Redesigning a minibinder against a blue copper domain protein

The surface our binder covers is a stretch of beta strands and adjoining loops, where arginines lie alongside exposed hydrophobic side chains. It belongs to a blue (type 1) copper domain-containing protein from an Actinomycetes bacterium, and the binder is a three-helix miniprotein of 66 residues.

Here is the target: MTRVKGRAVVMLALSTCLTFGTSGVADAVTVGVRGIFNGTRFVWSPQTRSIVPGTTIRWRAIDGSHNVKSRGSNWSYFRNLPSGTSVARTFNRRGTFRYYCTIHGRVSNGVCSGMCGRIVVS

And here is the starting binder: SAEKMKELQKQLDKAMEELDEAKANPSAASPAKIAELEKQLDEISKQRFEVMPEEAKKEFKRQMQQ

Predicted complex (target, then binder):
């Protein structure tokens, strides 16, 4: 929908941020989660990332190839993550969003072992 | 060595931060700069592997084949 109302006020204050948003979207904050080998196993680093709603998480395969597979019923997500690539998702809902790499992590009896991670949006 | 791995981890963190900022703010970096940072990350990953103890390299390779 229309996004221009707040821009005029911001621009007048500092003569910056004039109509920078596209369609009412402000620049998103992006924070990273890395797939790395820690010397013993592949892990997500950090394993838990705490963010506010509207933050974009970018997963990057630094060491090895992975994927990002959602856990739990509160979200659905799956992306392949070949070595040296990244995928991103913006989290707008509060909650805990768990995931794992199906190659280097395992879920058994509701317990995730290996390359498991979570995003906490609060 | 442990010191070299620590140095490489610092380089990795810095390059990742620069890349995340560039992708979050498209006016901050050209596509060429983004490609350069991505190439730098690939090189850092290779160097981290090369400096790992031999047992860690063997485990890395084993888990890559899973």

Every structure and every change in binding we discuss is computed, not measured.

At the outset, the binder's first helix lies across the target's Arg34, Arg58 and Arg60. The second meets the target's Ile62 and Asp63, and the third covers its Phe37, Phe42 and the loop between them. Each variant is built on the best design so far, the incumbent, and compared with it.

1. We begin with Gln63Tyr, in the binder's third helix. The glutamine hydrogen bonds to the backbone of the target's Thr40 and Phe42, rests against Arg41 and Phe42, and uses its own backbone to bond with His104. Relative to the incumbent, the edit is predicted to make a far poorer binder. The variant cannot be placed reliably, so we have no new contacts to read. Presumably a rigid ring cannot replace a slender amide that bonds to the target's main chain.

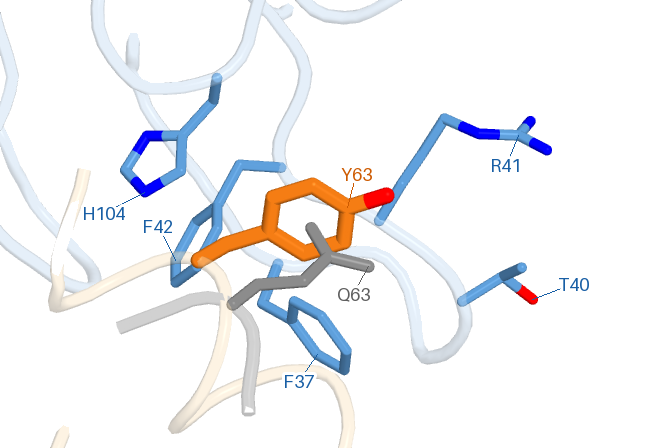
Gln63Tyr, laid onto the earlier pose near the target's Phe37, Thr40, Arg41, Phe42 and His104, with the old side chain in gray, the new one in orange and target residues in blue. Dashes in these pictures mark polar contacts in a single prediction; the text goes by what most predictions agree on, which may be fewer bonds.

2. Ala56Met is also in the third helix, where the alanine sits against the target's Gly39. This edit is expected to weaken the complex. Methionine reaches Phe37 as well as Gly39, while farther off the binder's Asp20 picks up Val31 and its Leu41 loses Arg60. The likely trouble is that a longer side chain nudges the binder out of a close fit.

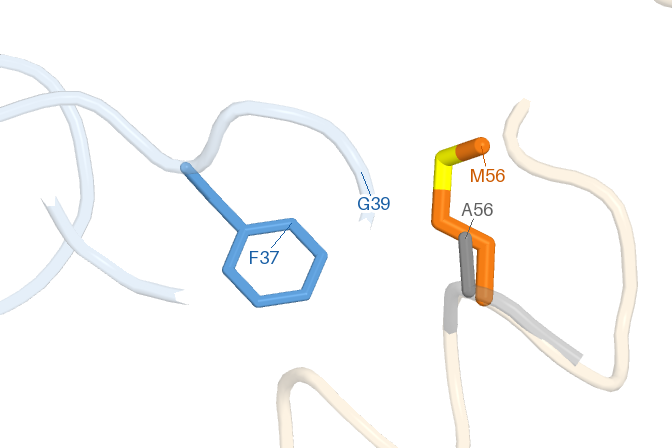
Ala56Met beside the target's Phe37 and Gly39.

3. Leu41Ile changes a second-helix leucine that leans on the target's Arg60 and Ile62. In terms of predicted binding, the variant is far inferior to the incumbent. Isoleucine only grazes Ile62, and the binder's Leu12, Met16 and Lys23 lose their packing against Ile62, Arg60 and Arg58, respectively. The two side chains are isomers, but isoleucine branches nearer the backbone, and that shape may unsettle the seating of the neighboring helix too.

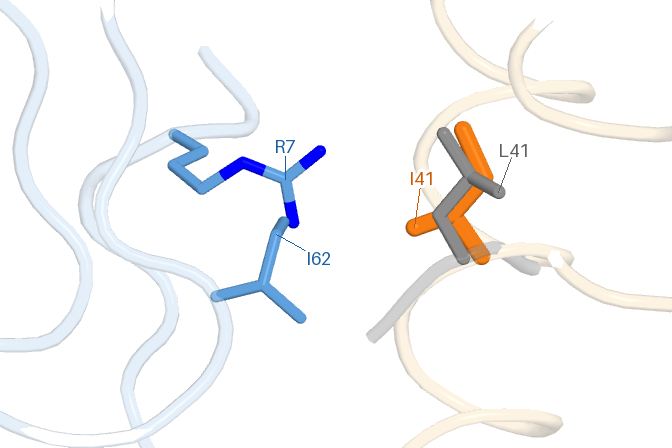
Leu41Ile with the target's Arg7 and Ile62, the old binder laid onto the new pose.

4. Lys23Arg takes us to the first helix, where the lysine touches the target's Arg58 and holds its positive charge near both Arg58 and Arg60. The edit is predicted to give a roughly equivalent binder. Arginine keeps the Arg58 contact and adds a hydrogen bond to Ser86, but the like charges remain close together, which may be why little changes.

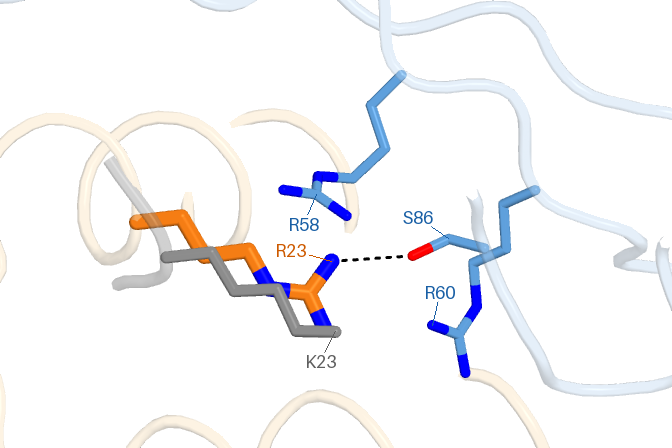
Lys23Arg among the target's Arg58, Arg60 and Ser86.

5. Asp13Asn alters a first-helix aspartate that forms a salt bridge with the target's Arg34. We expect a weaker complex from this edit. Asparagine still hydrogen bonds to Arg34, and it is nearly the same shape as aspartate, so the cost most likely comes from giving up the negative charge.

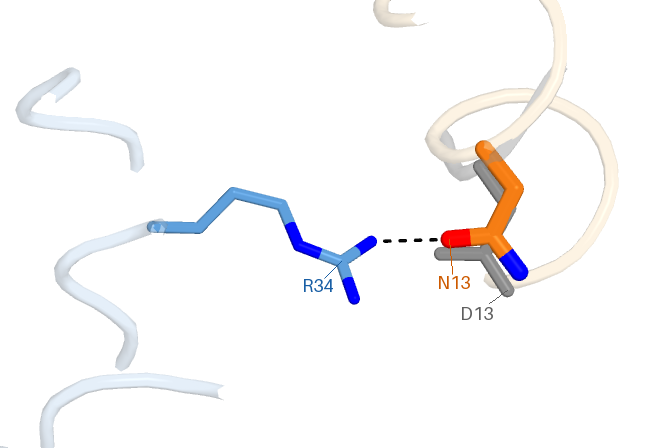
Asp13Asn opposite the target's Arg34.

6. Met16Ala is one helical turn along, where the methionine lies against the target's Arg34 and Arg60. In modelled binding, this variant is superior, and it becomes the incumbent. Alanine touches only Arg34, and the neighbors rearrange. The binder's Asp20 gives up its hydrogen bond to the Gly32 backbone, meets Arg58 and forms a salt bridge with Arg60, while the binder's Glu38 and Leu41 let go of Arg60. Removing bulk plausibly frees that arginine to pair with Asp20.

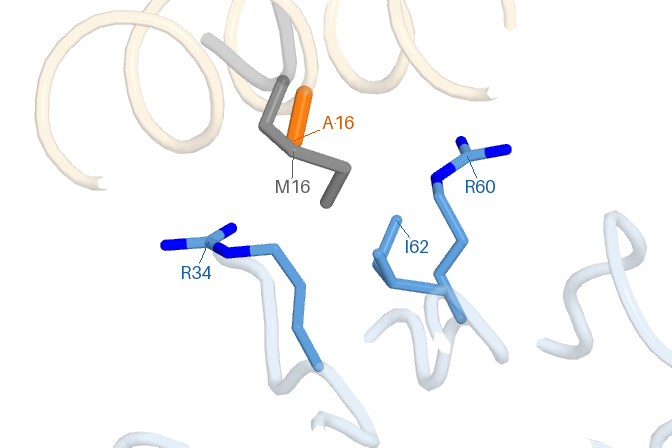
Met16Ala with the target's Arg34, Arg60 and Ile62.

7. Ser45Lys is in the second helix, at a serine that in this incumbent only brushes the target's Ile62 and Asp63. The prediction is a far poorer binder. Yet the lysine lies against Ile62 and hydrogen bonds to its backbone, so the local contacts do not explain the loss.

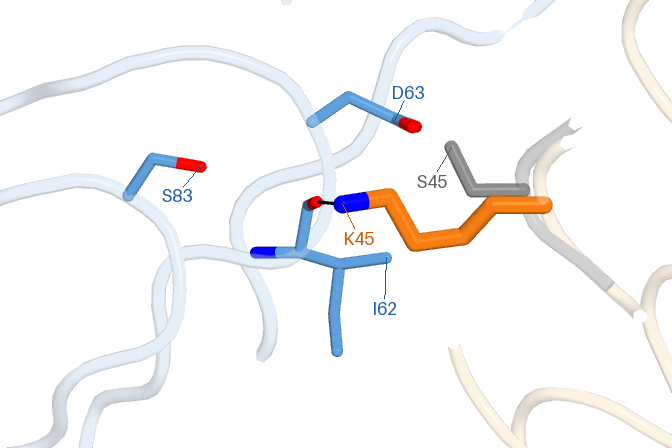
Ser45Lys near the target's Ile62, Asp63 and Ser83, the old binder laid onto the new pose.

8. Gln63Tyr returns, now alongside Ala16. Here the glutamine bonds to the backbone of the target's Thr40 and nestles against Arg41 and Phe42. The edit is expected to weaken the complex greatly. Again no trustworthy pose emerges, which suggests that the change in the first helix does nothing to make tyrosine fit at this end.

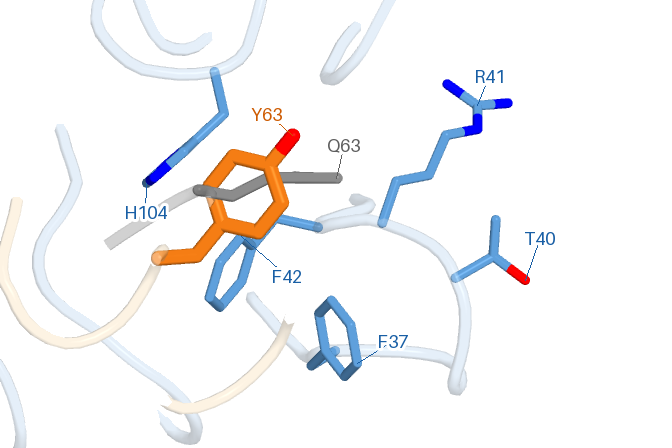
Gln63Tyr with the target's Phe37, Thr40, Arg41, Phe42 and His104.

9. Phe60Tyr adds a hydroxyl to the third-helix ring that contacts the target's Phe37 and Phe42. For binding, the variant is presumably on par with the incumbent, and we keep phenylalanine. Tyrosine meets the same partners, so the ring appears to do the work while the hydroxyl is simply accommodated.

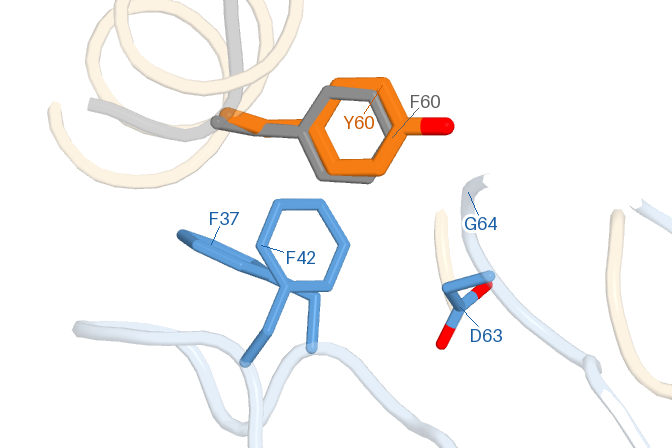
Phe60Tyr near the target's Phe37, Phe42, Asp63 and Gly64.

10. Ala16Gln puts a longer, polar side chain where the binder's alanine touches the target's Arg34. Relative to the incumbent, this is predicted to be a poorer binder. The pose shifts: glutamine hydrogen bonds to the target's Arg49, and the binder's Asp20 pairs with that arginine as Lys23 approaches it and Val31. Meanwhile, the binder's Leu12 leaves Ile62, Asp13 loses its Arg34 salt bridge, and Leu19 leaves Arg60. Taken with the methionine, this suggests that position 16 has little room for a long side chain.

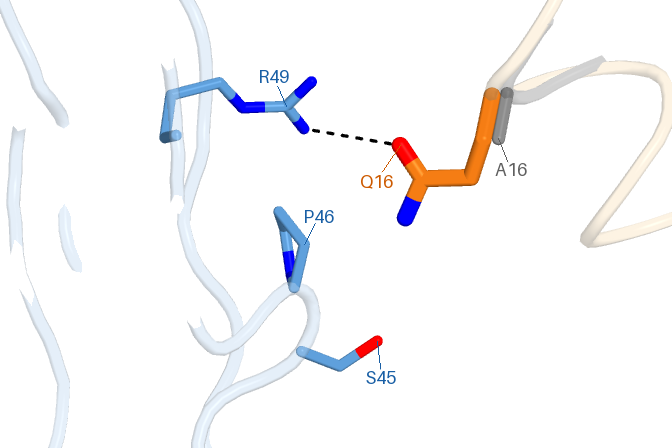
Ala16Gln with the target's Ser45, Pro46 and Arg49, the old binder laid onto the new pose.

11. Lys23Gln removes the charge from the binder lysine that rests on the target's Arg58. The edit is expected to strengthen the complex, and we carry it forward with Ala16. Glutamine keeps the Arg58 contact and adds a hydrogen bond to Arg60. A neutral amide can accept a bond from arginine without repelling it, a likely advantage over both lysine and arginine here.

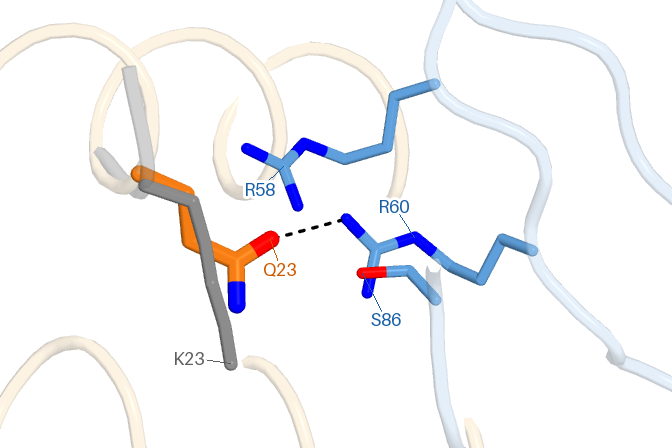
Lys23Gln among the target's Arg58, Arg60 and Ser86.

12. Ser45Lys comes up again. In the present incumbent, the serine touches the target's Ile62 and hydrogen bonds to both its backbone and Asp63. In predicted binding, the variant is about level with the incumbent, so serine stays. Lysine preserves the Ile62 interactions but not the bond to Asp63; elsewhere, the binder's Asp13 settles against Arg34 and Gln23 slips off Arg58. Lysine's own contacts match those in variant 7, so the different outcome may depend on the surrounding design.

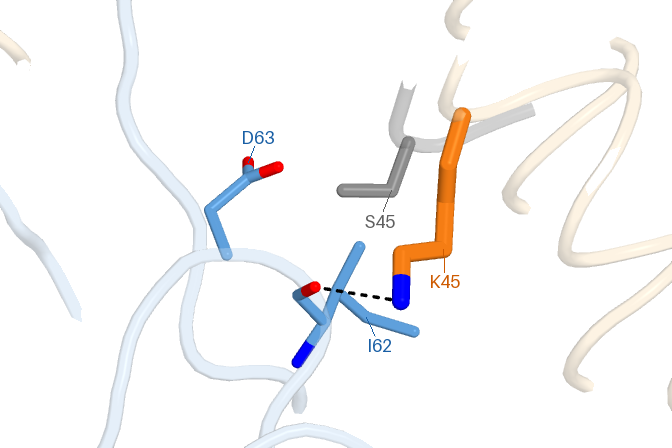
Ser45Lys beside the target's Ile62 and Asp63.

13. Gln63Tyr is now made with both Ala16 and Gln23 present. The glutamine still bonds to the backbone of the target's Thr40 and lies along Arg41 and Phe42. The result is predicted to be a much poorer binder. This time we can place the tyrosine, and it sits against His104, away from the glutamine's partners. That supports the idea that the ring cannot reproduce the amide's hold on the loop.

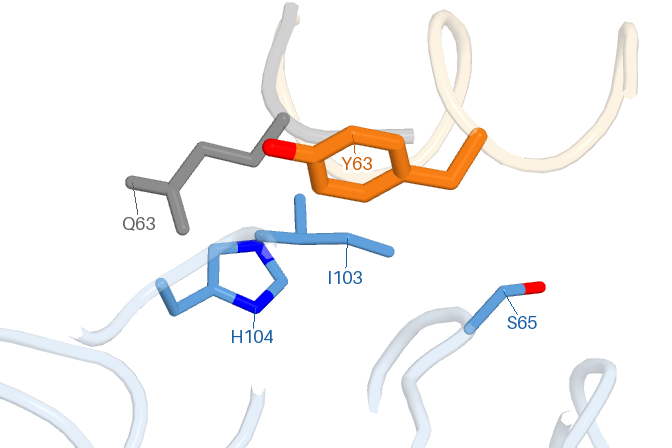
Gln63Tyr with the target's Ser65, Ile103 and His104, the old binder laid onto the new pose.

14. Glu59Ala shortens a third-helix glutamate that lies against the target's Phe37. The edit is expected to leave the complex about as strong as before, and it is not adopted. Alanine makes only glancing contact with Phe37 and Thr40. The glutamate probably contributes little, since other binder residues also cover Phe37.

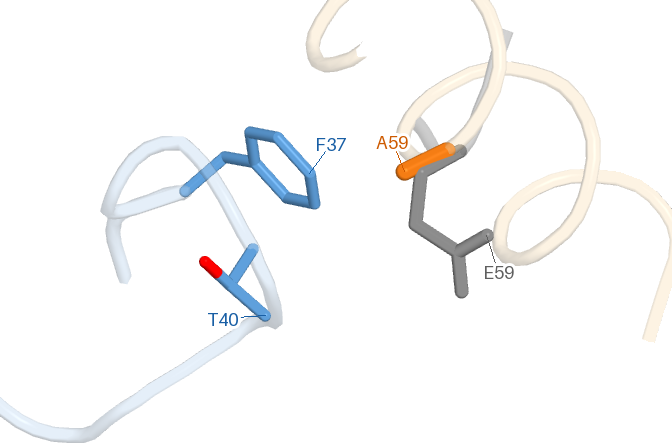
Glu59Ala near the target's Phe37 and Thr40.

15. Asp20Pro replaces the first-helix aspartate that forms a salt bridge with the target's Arg60. In modelled binding, the variant is inferior to the incumbent. Proline lies against the target's Thr30, Val31 and Gly32. The binder's Glu17 gains salt bridges to Arg34 and Arg49, Asp13 loses its own to Arg34, and Gln23 moves its hydrogen bond from Arg60 to Arg58. The new contacts apparently cannot repay the lost pairings, and proline may also strain the helix.

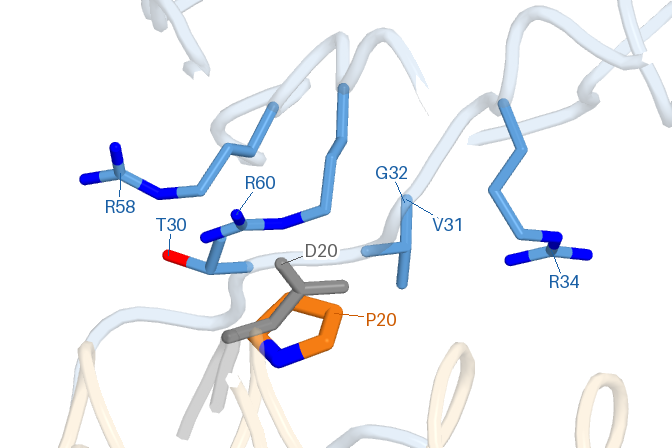
Asp20Pro with the target's Thr30, Val31, Gly32, Arg34, Arg58 and Arg60.

16. Ala56Tyr brings us back to the binder alanine facing the target's Gly39. The edit is predicted to make a far poorer binder. Tyrosine still touches Gly39, and the binder's Glu59 gains contact with Thr40, so the contacts alone reveal no obvious fault. But methionine costs something here and tyrosine costs more, which points to crowding against the loop.

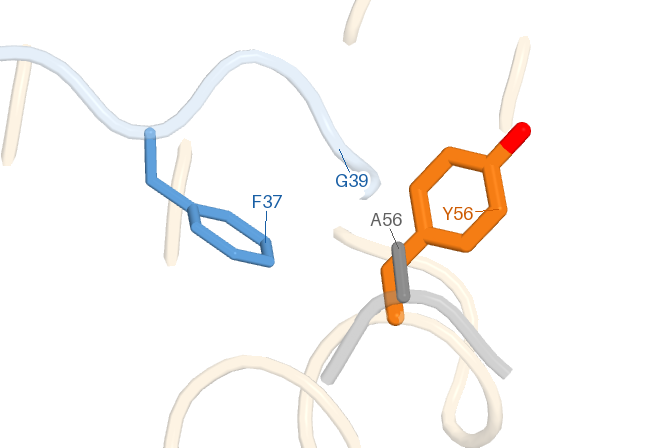
Ala56Tyr beside the target's Phe37 and Gly39.

17. Gln63Asp puts a short acid in place of the binder glutamine that bonds to the target's Thr40 backbone and touches Arg41 and Phe42. We expect a much weaker complex. Aspartate contacts Phe42 and His104, but loses the Thr40 bond and forms no salt bridge with Arg41. Since both a smaller and a larger replacement fare badly, the site seems to need glutamine's particular reach and hydrogen bonding.

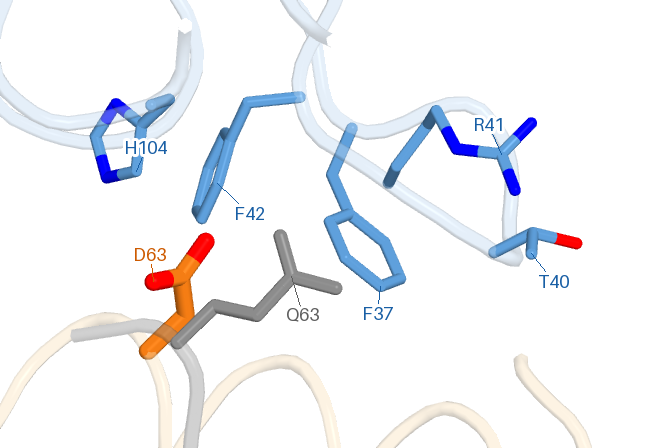
Gln63Asp with the target's Phe37, Thr40, Arg41, Phe42 and His104.

18. Asp20Trp places a large aromatic ring where the binder's aspartate pairs with the target's Arg60. In predicted binding, the variant is far inferior to the incumbent. Its placement is too uncertain for us to describe contacts. Like proline, tryptophan gives up the negative charge, and its bulk may compound the loss.

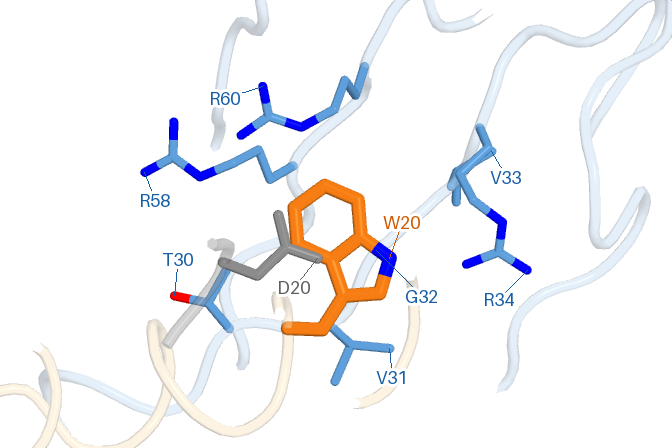
Asp20Trp with the target's Thr30, Val31, Gly32, Val33, Arg34, Arg58 and Arg60.

The best design overall is therefore Met16Ala/Lys23Gln. It is predicted to bind far better than the starting design, and its interface is modelled with confidence.

Here is its sequence: SAEKMKELQKQLDKAAEELDEAQANPSAASPAKIAELEKQLDEISKQRFEVMPEEAKKEFKRQMQQ

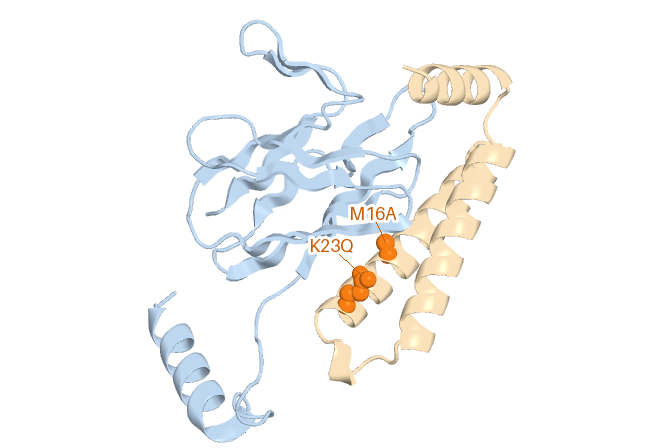
The whole final complex, with the target in pale blue, the binder in pale orange and the side chains that differ from the start as orange spheres.

So what does this target want? Facing its arginines, the predictions favor acids at binder positions 13 and 20, paired with Arg34 and Arg60, a small alanine at 16, and a neutral glutamine at 23. Against the target's Ile62, they favor leucine over isoleucine at binder position 41. Serine is the safer choice at 45, where lysine is at best neutral. The binder's Leu12, Leu19, Arg48, Met52 and Met64 also sit in the interface, with Arg48 bridging to the target's Asp63, but none is varied here.

Around the target's Phe37 and Phe42, the predictions favor alanine at binder position 56, accept either phenylalanine or tyrosine at 60, and tolerate trimming at 59. They strongly favor glutamine at 63, bonded to the Thr40 backbone. They argue against long side chains at 16 and 56, positive charge at 23, losing the acid at 13 or 20, and tyrosine or aspartate at 63.